# Designing a minibinder against a Lachnospiraceae transposase IS4-like domain-containing protein

Target sequence: MNIQQIKQDSETKAFRRLAARIKKDFPRLPILLLCDSLYAGEPVFDICKKNYWDYIIRYKTGSIKSIMEEYEAIPKKGCGKTPKTEFLSGIGYKKHEVNVLKFEENQMRKKKIVTVKFQWLTNIV

Starting binder: MSPRERILRYLRRYERAVARRDPGAPRSRVRAEDDGDRLVISFYGSRAEARRLYRMLVEALQQ

Modelled complex:
């Protein structure tokens, strides 16, 4: 196990301890976790399922390839409308169902307009 | 002490624990905000960026 894997394991343990303490002290508090892509993974999915918490996690390319491969393989609805957002529910990842929300917008970067794609993983429907 | 304030103390302990274990790693900022229905706990690199992205996501889900 390399140093980077040891650091990731330690942060995961700290996150699990934090979540357990919050759930123990506030068992009926409704909570939404809003995370950047560093947290895209089974620890957050496990904890939210166990604690009945919601999550919204920003997805970056390469975070969880199996989820993105399944999302890209599913035929998208084409009824003559192509919205800027796409929402696909029920993608399996291990024992979890994960939803994917994709959003596109134009941004001015270095005086040039570029199309930027944002993707989130969520259990909110 | 309010539940939000108690949770913020736990979040600060979490931030310190992570920073002590890996002082060179990029730091997540941990925040808690009440949105009327639930407590939103954010693990983002910047407060302003997290708020903007959260509002973008909420707006997208309502289309």
């Amino acid at each position: 196990m390399n140093i980077q894997q040891i650091k990731q394991d330690s942060e995961t343990k700290a996150f699990r301890r934090l979540a357990a303490r919050i759930k123990k002290d506030f068992p009926r508090l409704p909570i939404l976790l809003l995370c950047d892509s560093l947290y895209a993974g089974e620890p957050v999915f496990d904890i939210c399922k166990k604690n009945y918490w919601d999550y919204i996690i920003r997805y970056k390319t390469g975070s969880i390839k199996s989820i993105m491969e399944e999302y890209e393989a599913i035929p998208k609805k084409g009824c003559g409308k192509t919205p800027k957002t796409e929402f696909l529910s029920g993608i399996g990842y291990k024992k979890h169902e994960v939803n994917v929300l994709k959003f596109e917008e134009n941004q001015m970067r270095k005086k040039k307009i570029v199309t930027v794609k944002f993707q989130w993983l969520t259990n909110i429907v | 002490m309010s539940p939000r304030e108690r949770i913020l103390r736990y979040l600060r302990r979490y931030e310190r624990a992570v920073a002590r274990r890996d002082p060179g790693a990029p730091r997540s900022r941990v925040r808690a905000e009440d949105d009327g229905d639930r407590l939103v706990i954010s693990f983002y690199g910047s407060r302003a960026e997290a708020r903007r992205l959260y509002r973008m996501l909420v707006e997208a889900l309502q289309q």

All structures and binding outcomes here are computed, not measured.

## The binder's strand and flanking helices

The first candidate changes binder R to L at position 38 and A to M at position 50. R38 lies against target P30 and L32 and forms a salt bridge with D54, while A50 grazes L34. With these substitutions, the binder is predicted to hold the target less firmly. No reliable pose emerges. Losing the salt bridge may contribute, and the starting design stays.

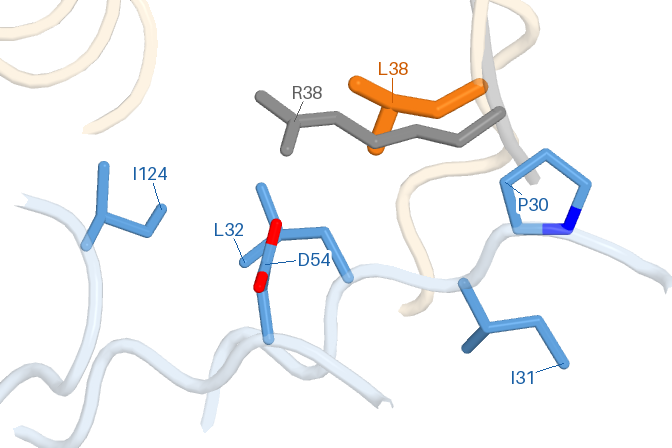
R to L at position 38 near target P30, L32 and D54, with the old side chain gray, the new one orange and target residues blue. Each close-up shows one of several predicted models, with close polar atoms joined by dashes; the text follows the consensus of the predictions, so the two can differ.

Next come Y to K at position 14 and M to K at position 56, one in each helix. Y14 touches target A14, F15 and L18 and hydrogen-bonds to Y39; M56 touches F103 and F118. The model reports impaired binding, without a dependable pose. A charge may fit poorly in Y14's hydrophobic surroundings, though either substitution could be responsible.

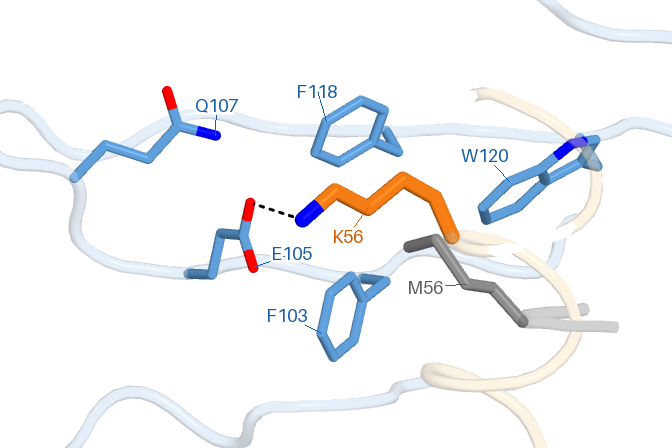
M to K at position 56 beside target F103, E105 and F118.

The third candidate has only L to Q at position 53, where the second helix rests on target F118. This is predicted to be strongly favorable for binding. Q53 hydrogen-bonds to target W120, so an amide probably satisfies a polar group that leucine cannot. This becomes the best design so far.

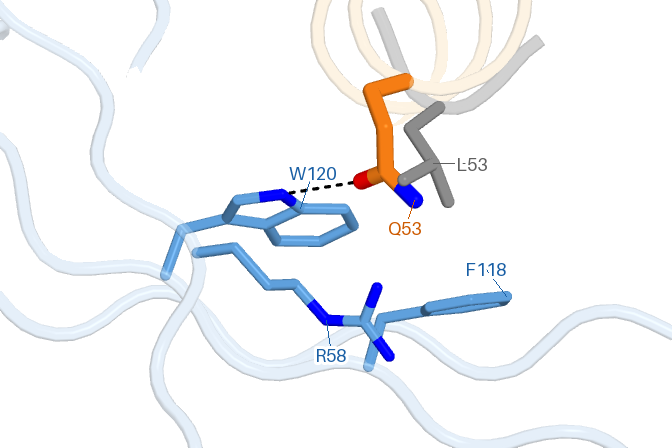
L to Q at position 53 among target R58, F118 and W120.

Building on it, a candidate tries Y to L at position 14, the residue against target A14, F15, L18 and Y39, and S to T at position 42, on the strand beside target L34. Binding drops sharply, per the model, and the pose is uncertain. Hydrophobicity alone may not replace the tyrosine, but threonine's effect is not isolated.

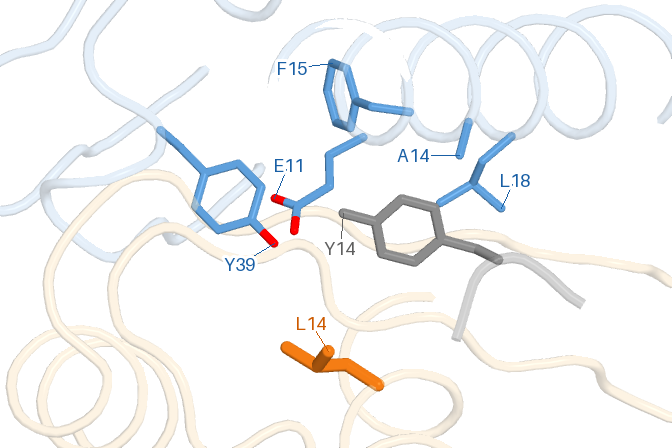
Y to L at position 14, laid onto the earlier pose, near target F15, L18 and Y39.

## Along the helix faces

Here the substitutions are I to L at position 7, A to G at 17, V to I at 18 and Q to M at 63. In that order, the old residues touch target F26, graze A14 and R17, touch E11 and touch T85. The predicted grip loosens. L7 reaches target I22, F26 and L29, but the other three lack steady contacts, and glycine may destabilize the helix.

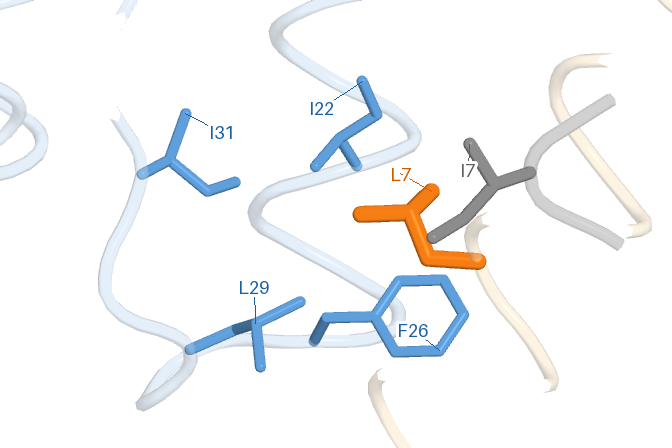
I to L at position 7 near target I22, F26 and L29.

Another candidate combines A to M at position 17, Q to R at 53, L to V at 57 and L to E at 61. A17 grazes the target's helix, Q53 bonds to target W120, L57 touches I56 and W120, and L61 touches L101. With these, the modelled binder holds on far less firmly. The pose shifts: M17 meets target A14, R53 pairs with E105, V57 moves to F103 and E61 only brushes T85. The new salt bridge apparently cannot offset the lost hydrogen bond and packing.

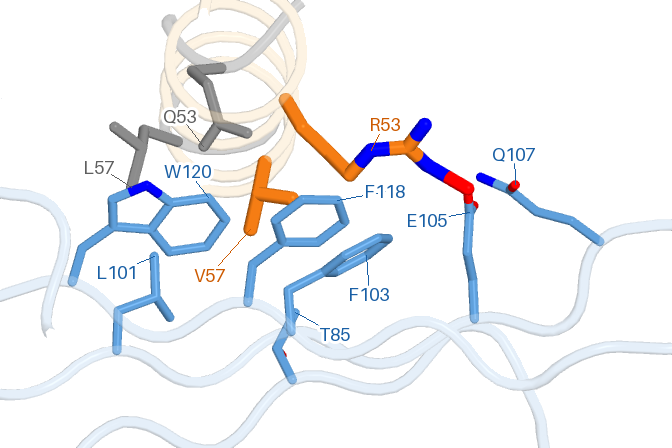
L to V at position 57 and Q to R at 53 near target F103, E105 and F118, with the old binder laid onto the new pose.

Now take I to T at position 41 and L to E at position 57. I41 pairs its backbone with target L32 and L34 and packs against I31 and L33; L57 sits on I56 and W120. The model gives severely impaired binding and no trustworthy pose. Both substitutions put polar groups at hydrophobic sites, where shedding water is probably costly.

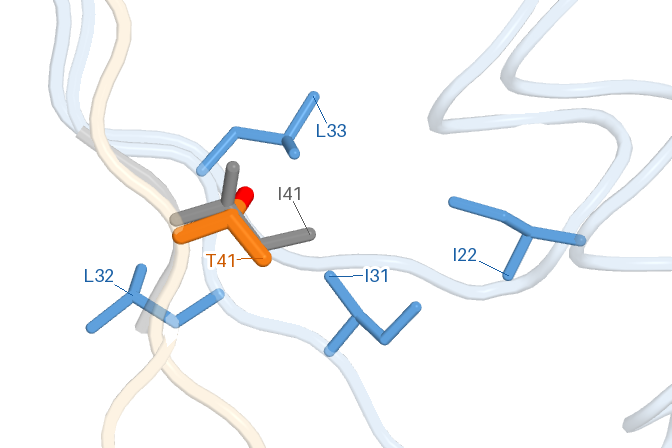
I to T at position 41 beside target I31, L32 and L33.

The next set is R to M at position 6, L to Q at 11, Y to F at 14 and L to V at 39. R6 contacts target D25 and F26, L11 and Y14 share L18, and L39 touches L29 from the paired strand. The set is predicted to be highly unfavorable, with no convincing pose. It removes a salt bridge to target D25 and the hydroxyl bonded to Y39, but no single cause stands out.

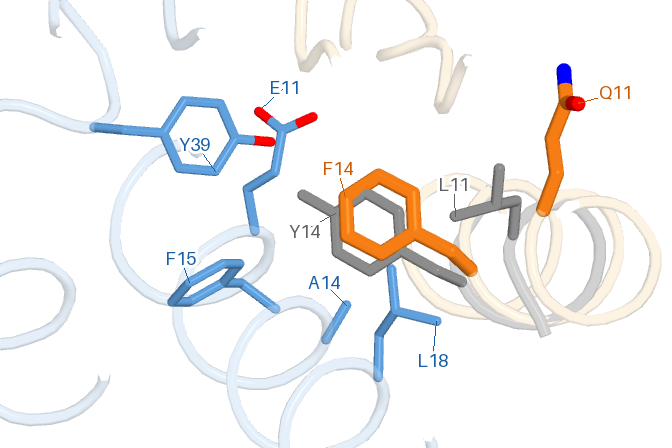
Y to F at position 14 and L to Q at 11 near target F15, L18 and Y39.

## The loops and the strand's ends

One candidate tries just Y to F at position 44, in the loop after the strand. Y44 covers target L34, C35 and D36 and hydrogen-bonds to the C35 backbone. Computed binding drops steeply. That bond may matter in this particular design, but without a reliable pose the contacts cannot explain the drop.

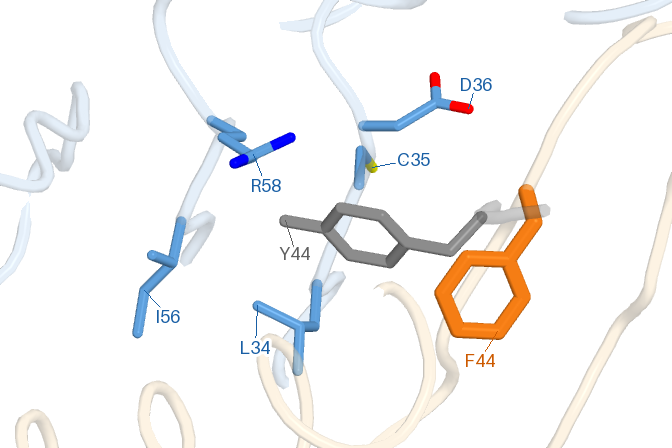
Y to F at position 44 beside target L34, C35 and D36.

The following candidate carries R to S at position 27, L to I at 39, Y to D at 44 and M to K at 56. R27 has no steady partner, L39 touches target L29, Y44 covers L34 to D36, and M56 touches F118 and W120. The modelled grip tightens. S27 hydrogen-bonds to target E11, I39 packs against I31, and D44 pairs with R58 despite the nearby negative D36. K56 keeps the aromatic packing and adds a salt bridge to target E105. The new polar pairs plausibly share the credit, and all four substitutions carry forward.

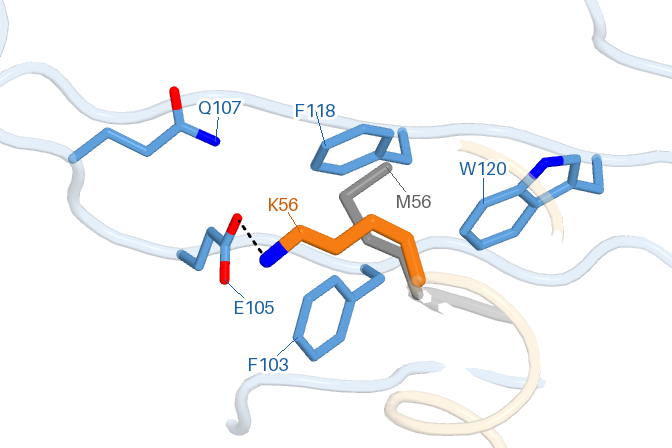
M to K at position 56 near target E105, F118 and W120.

Next are R to V at position 38 and K to P at position 56, whose old residues pair with target D54 and E105. With these, the binder is expected to hold the target much less firmly. It docks differently, with V38 against target L18, C35 and Y39 and P56 lacking steady contact. Both salt bridges disappear, and proline likely disrupts the helix.

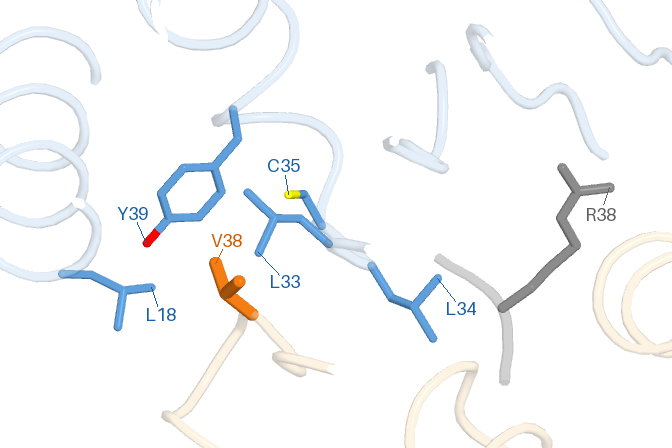
R to V at position 38 near target L18, C35 and Y39, with the old binder laid onto the new pose.

Then come D to F at position 44, which sits between target D36 and R58, and L to A at position 57, which touches I56, L101 and W120. The model reports improved binding. F44 packs against target L34, C35, D36 and R58, with no charge to repel D36. A57 retains target I56 and W120, while binder A60 gains L101. Relieved repulsion and rearranged packing may both help, and this becomes the best design so far. Since phenylalanine at 44 fared badly earlier, its effect appears to depend on context.

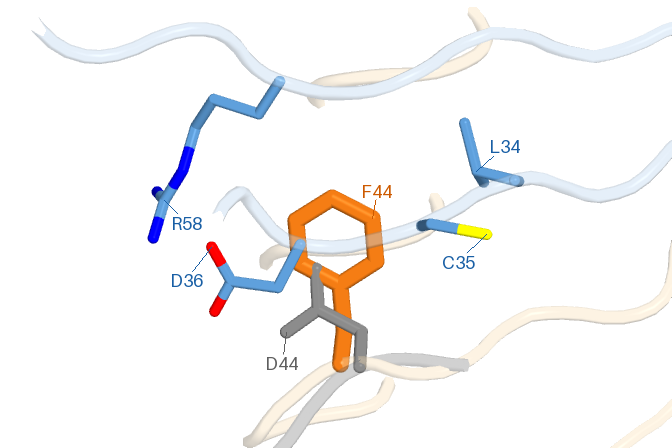
D to F at position 44 beside target L34, C35, D36 and R58.

## Aromatic positions and their neighbors

Consider Y to W at position 10, where the first helix touches target L18. This is predicted to be neutral for binding. W10 also reaches target R21, but binder L11 loses L18, so the larger ring may simply redistribute packing. Y10 stays.

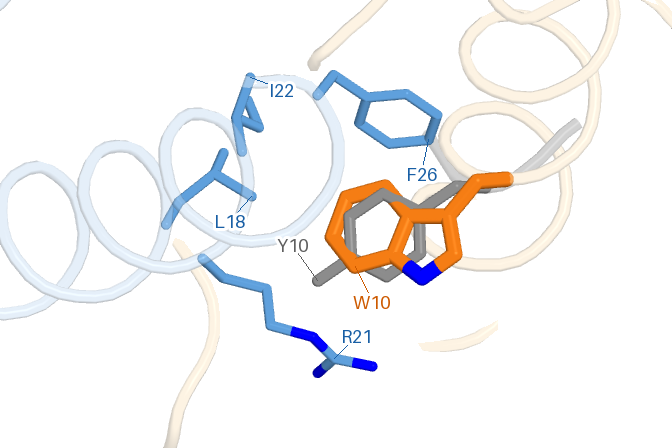
Y to W at position 10 near target L18 and R21.

A further candidate tries F to L at position 43, F to Y at 44, Q to L at 53 and Q to S at 63. F43 nestles among target F15, L18, C35 and Y39, F44 covers L34 to D36 and R58, Q53 bonds to W120, and Q63 touches T85. Binding drops, per the model. Y44 and S63 hydrogen-bond to target C35 and T85, but L43 loses L18 and L53 loses the W120 bond. Those losses probably outweigh the gains.

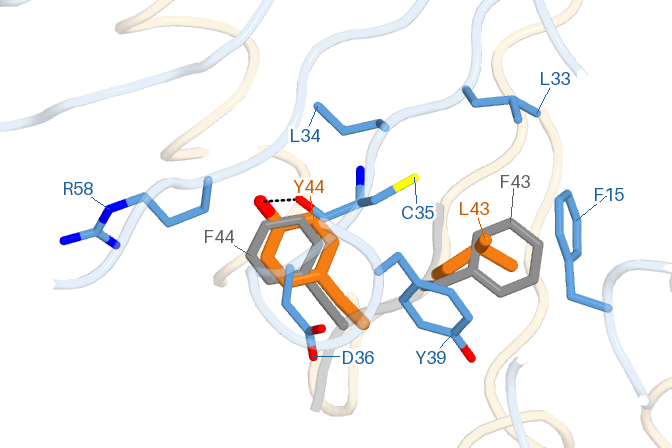
F to L at position 43 and F to Y at 44 near target F15, C35 and Y39.

Another combines P to I at position 3, S to K at 27, A to L at 50 and Y to M at 54. P3 touches target L29, S27 bonds to E11, A50 grazes L34, and Y54 lies on L32, L34 and I56. The predicted grip loosens. I3 adds target F26, L50 reaches R58, and M54 trades L32 for I57 and W120. However, K27 lets go of target E11 and binder R38 loses its salt bridge, which may cost more than the packing returns.

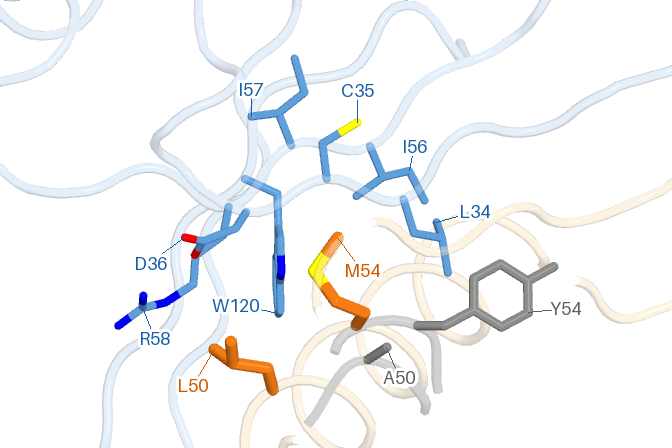
Y to M at position 54 and A to L at 50 near target L34, I56 and R58.

## The second helix and the loops

The next substitution is A to Y at position 57, facing target I56 and W120. With it, the modelled binder holds on about as firmly. Y57 adds target L101 as binder A60 loses it, suggesting that extra bulk only takes over a neighbor's job. A57 stays.

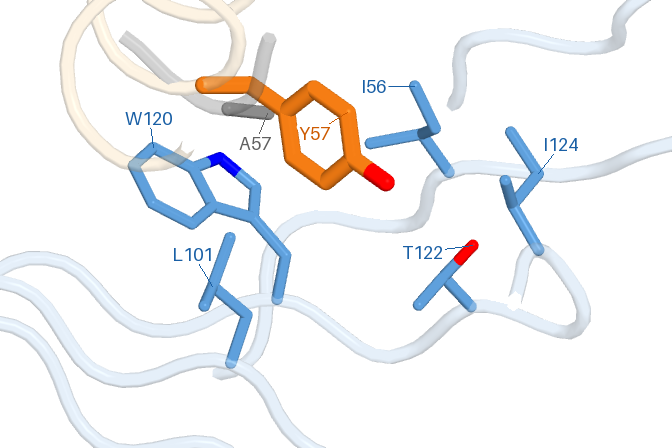
A to Y at position 57 among target I56, L101 and W120.

Now come I to M at position 39, F to L at 44, G to A at 45 and K to L at 56. I39 touches target I31, F44 covers L34 to D36 and R58, G45 grazes D36, and K56 pairs with E105. Computed binding is essentially unaltered. M39 turns to target L29, L44 loses R58, A45 has no steady contact, and L56 keeps only F118 and W120. A salt bridge from binder R6 to target D25 may compensate. None is kept.

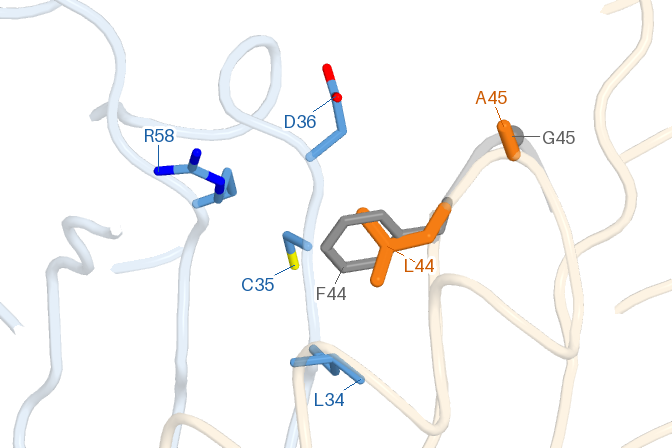
F to L at position 44 and G to A at 45 beside target L34, C35 and D36.

This candidate has P to I at position 3, R to W at 6, I to D at 7 and P to Y at 26. The first three old residues cover target F26 and L29, while binder P26 touches target E11 and L38. The combination is predicted to be strongly unfavorable. I3, W6 and D7 all lack steady contact, and Y26 makes a backbone hydrogen bond to target E11. Aspartate facing a hydrophobic patch is a plausible cause, though it is not isolated.

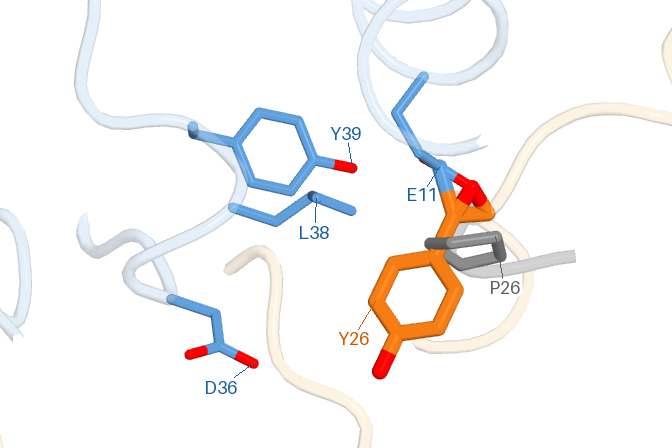
P to Y at position 26 near target E11 and L38.

## The whole interface

The best design overall is the twelfth candidate, predicted to bind far better than the start, with a confidently modelled interface. It carries R to S at position 27, L to I at 39, Y to F at 44, L to Q at 53, M to K at 56 and L to A at 57.

Final binder: MSPRERILRYLRRYERAVARRDPGAPSSRVRAEDDGDRIVISFFGSRAEARRQYRKAVEALQQ

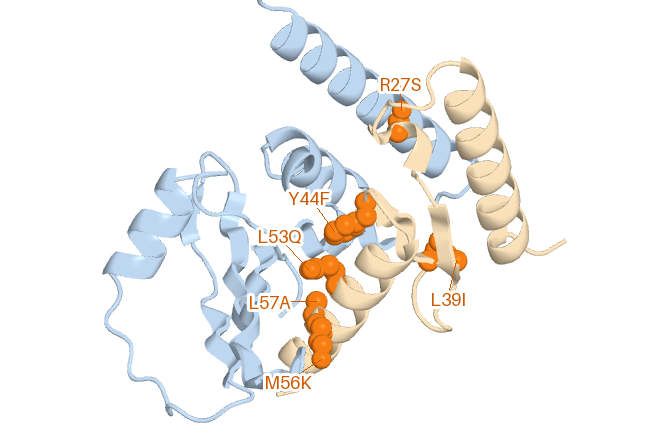
The final complex, with the target pale blue, the binder pale orange and side chains that differ from the start as orange spheres.

The predictions favor a binder strand whose backbone at positions 39, 41 and 43 pairs with the target from P30 to D36, with hydrophobic side chains such as I41 and F43. The first helix should offer hydrophobic residues at 7 and 11 toward target F26, L29 and L18. Tyrosine looks safest at 14, although it is only ever replaced alongside other substitutions.

The clearest single gain is glutamine at binder position 53, bonding to target W120. Binder R38 toward target D54 and S27 toward E11 also look worth keeping. Position 56 suits a long side chain over target F118 and W120, though its charge appears optional. Position 57 accepts alanine or tyrosine, and 44 varies with context.

The predictions argue against acids at the hydrophobic binder positions 7, 57 and 61, proline within the second helix, and trading well-placed polar contacts for extra bulk.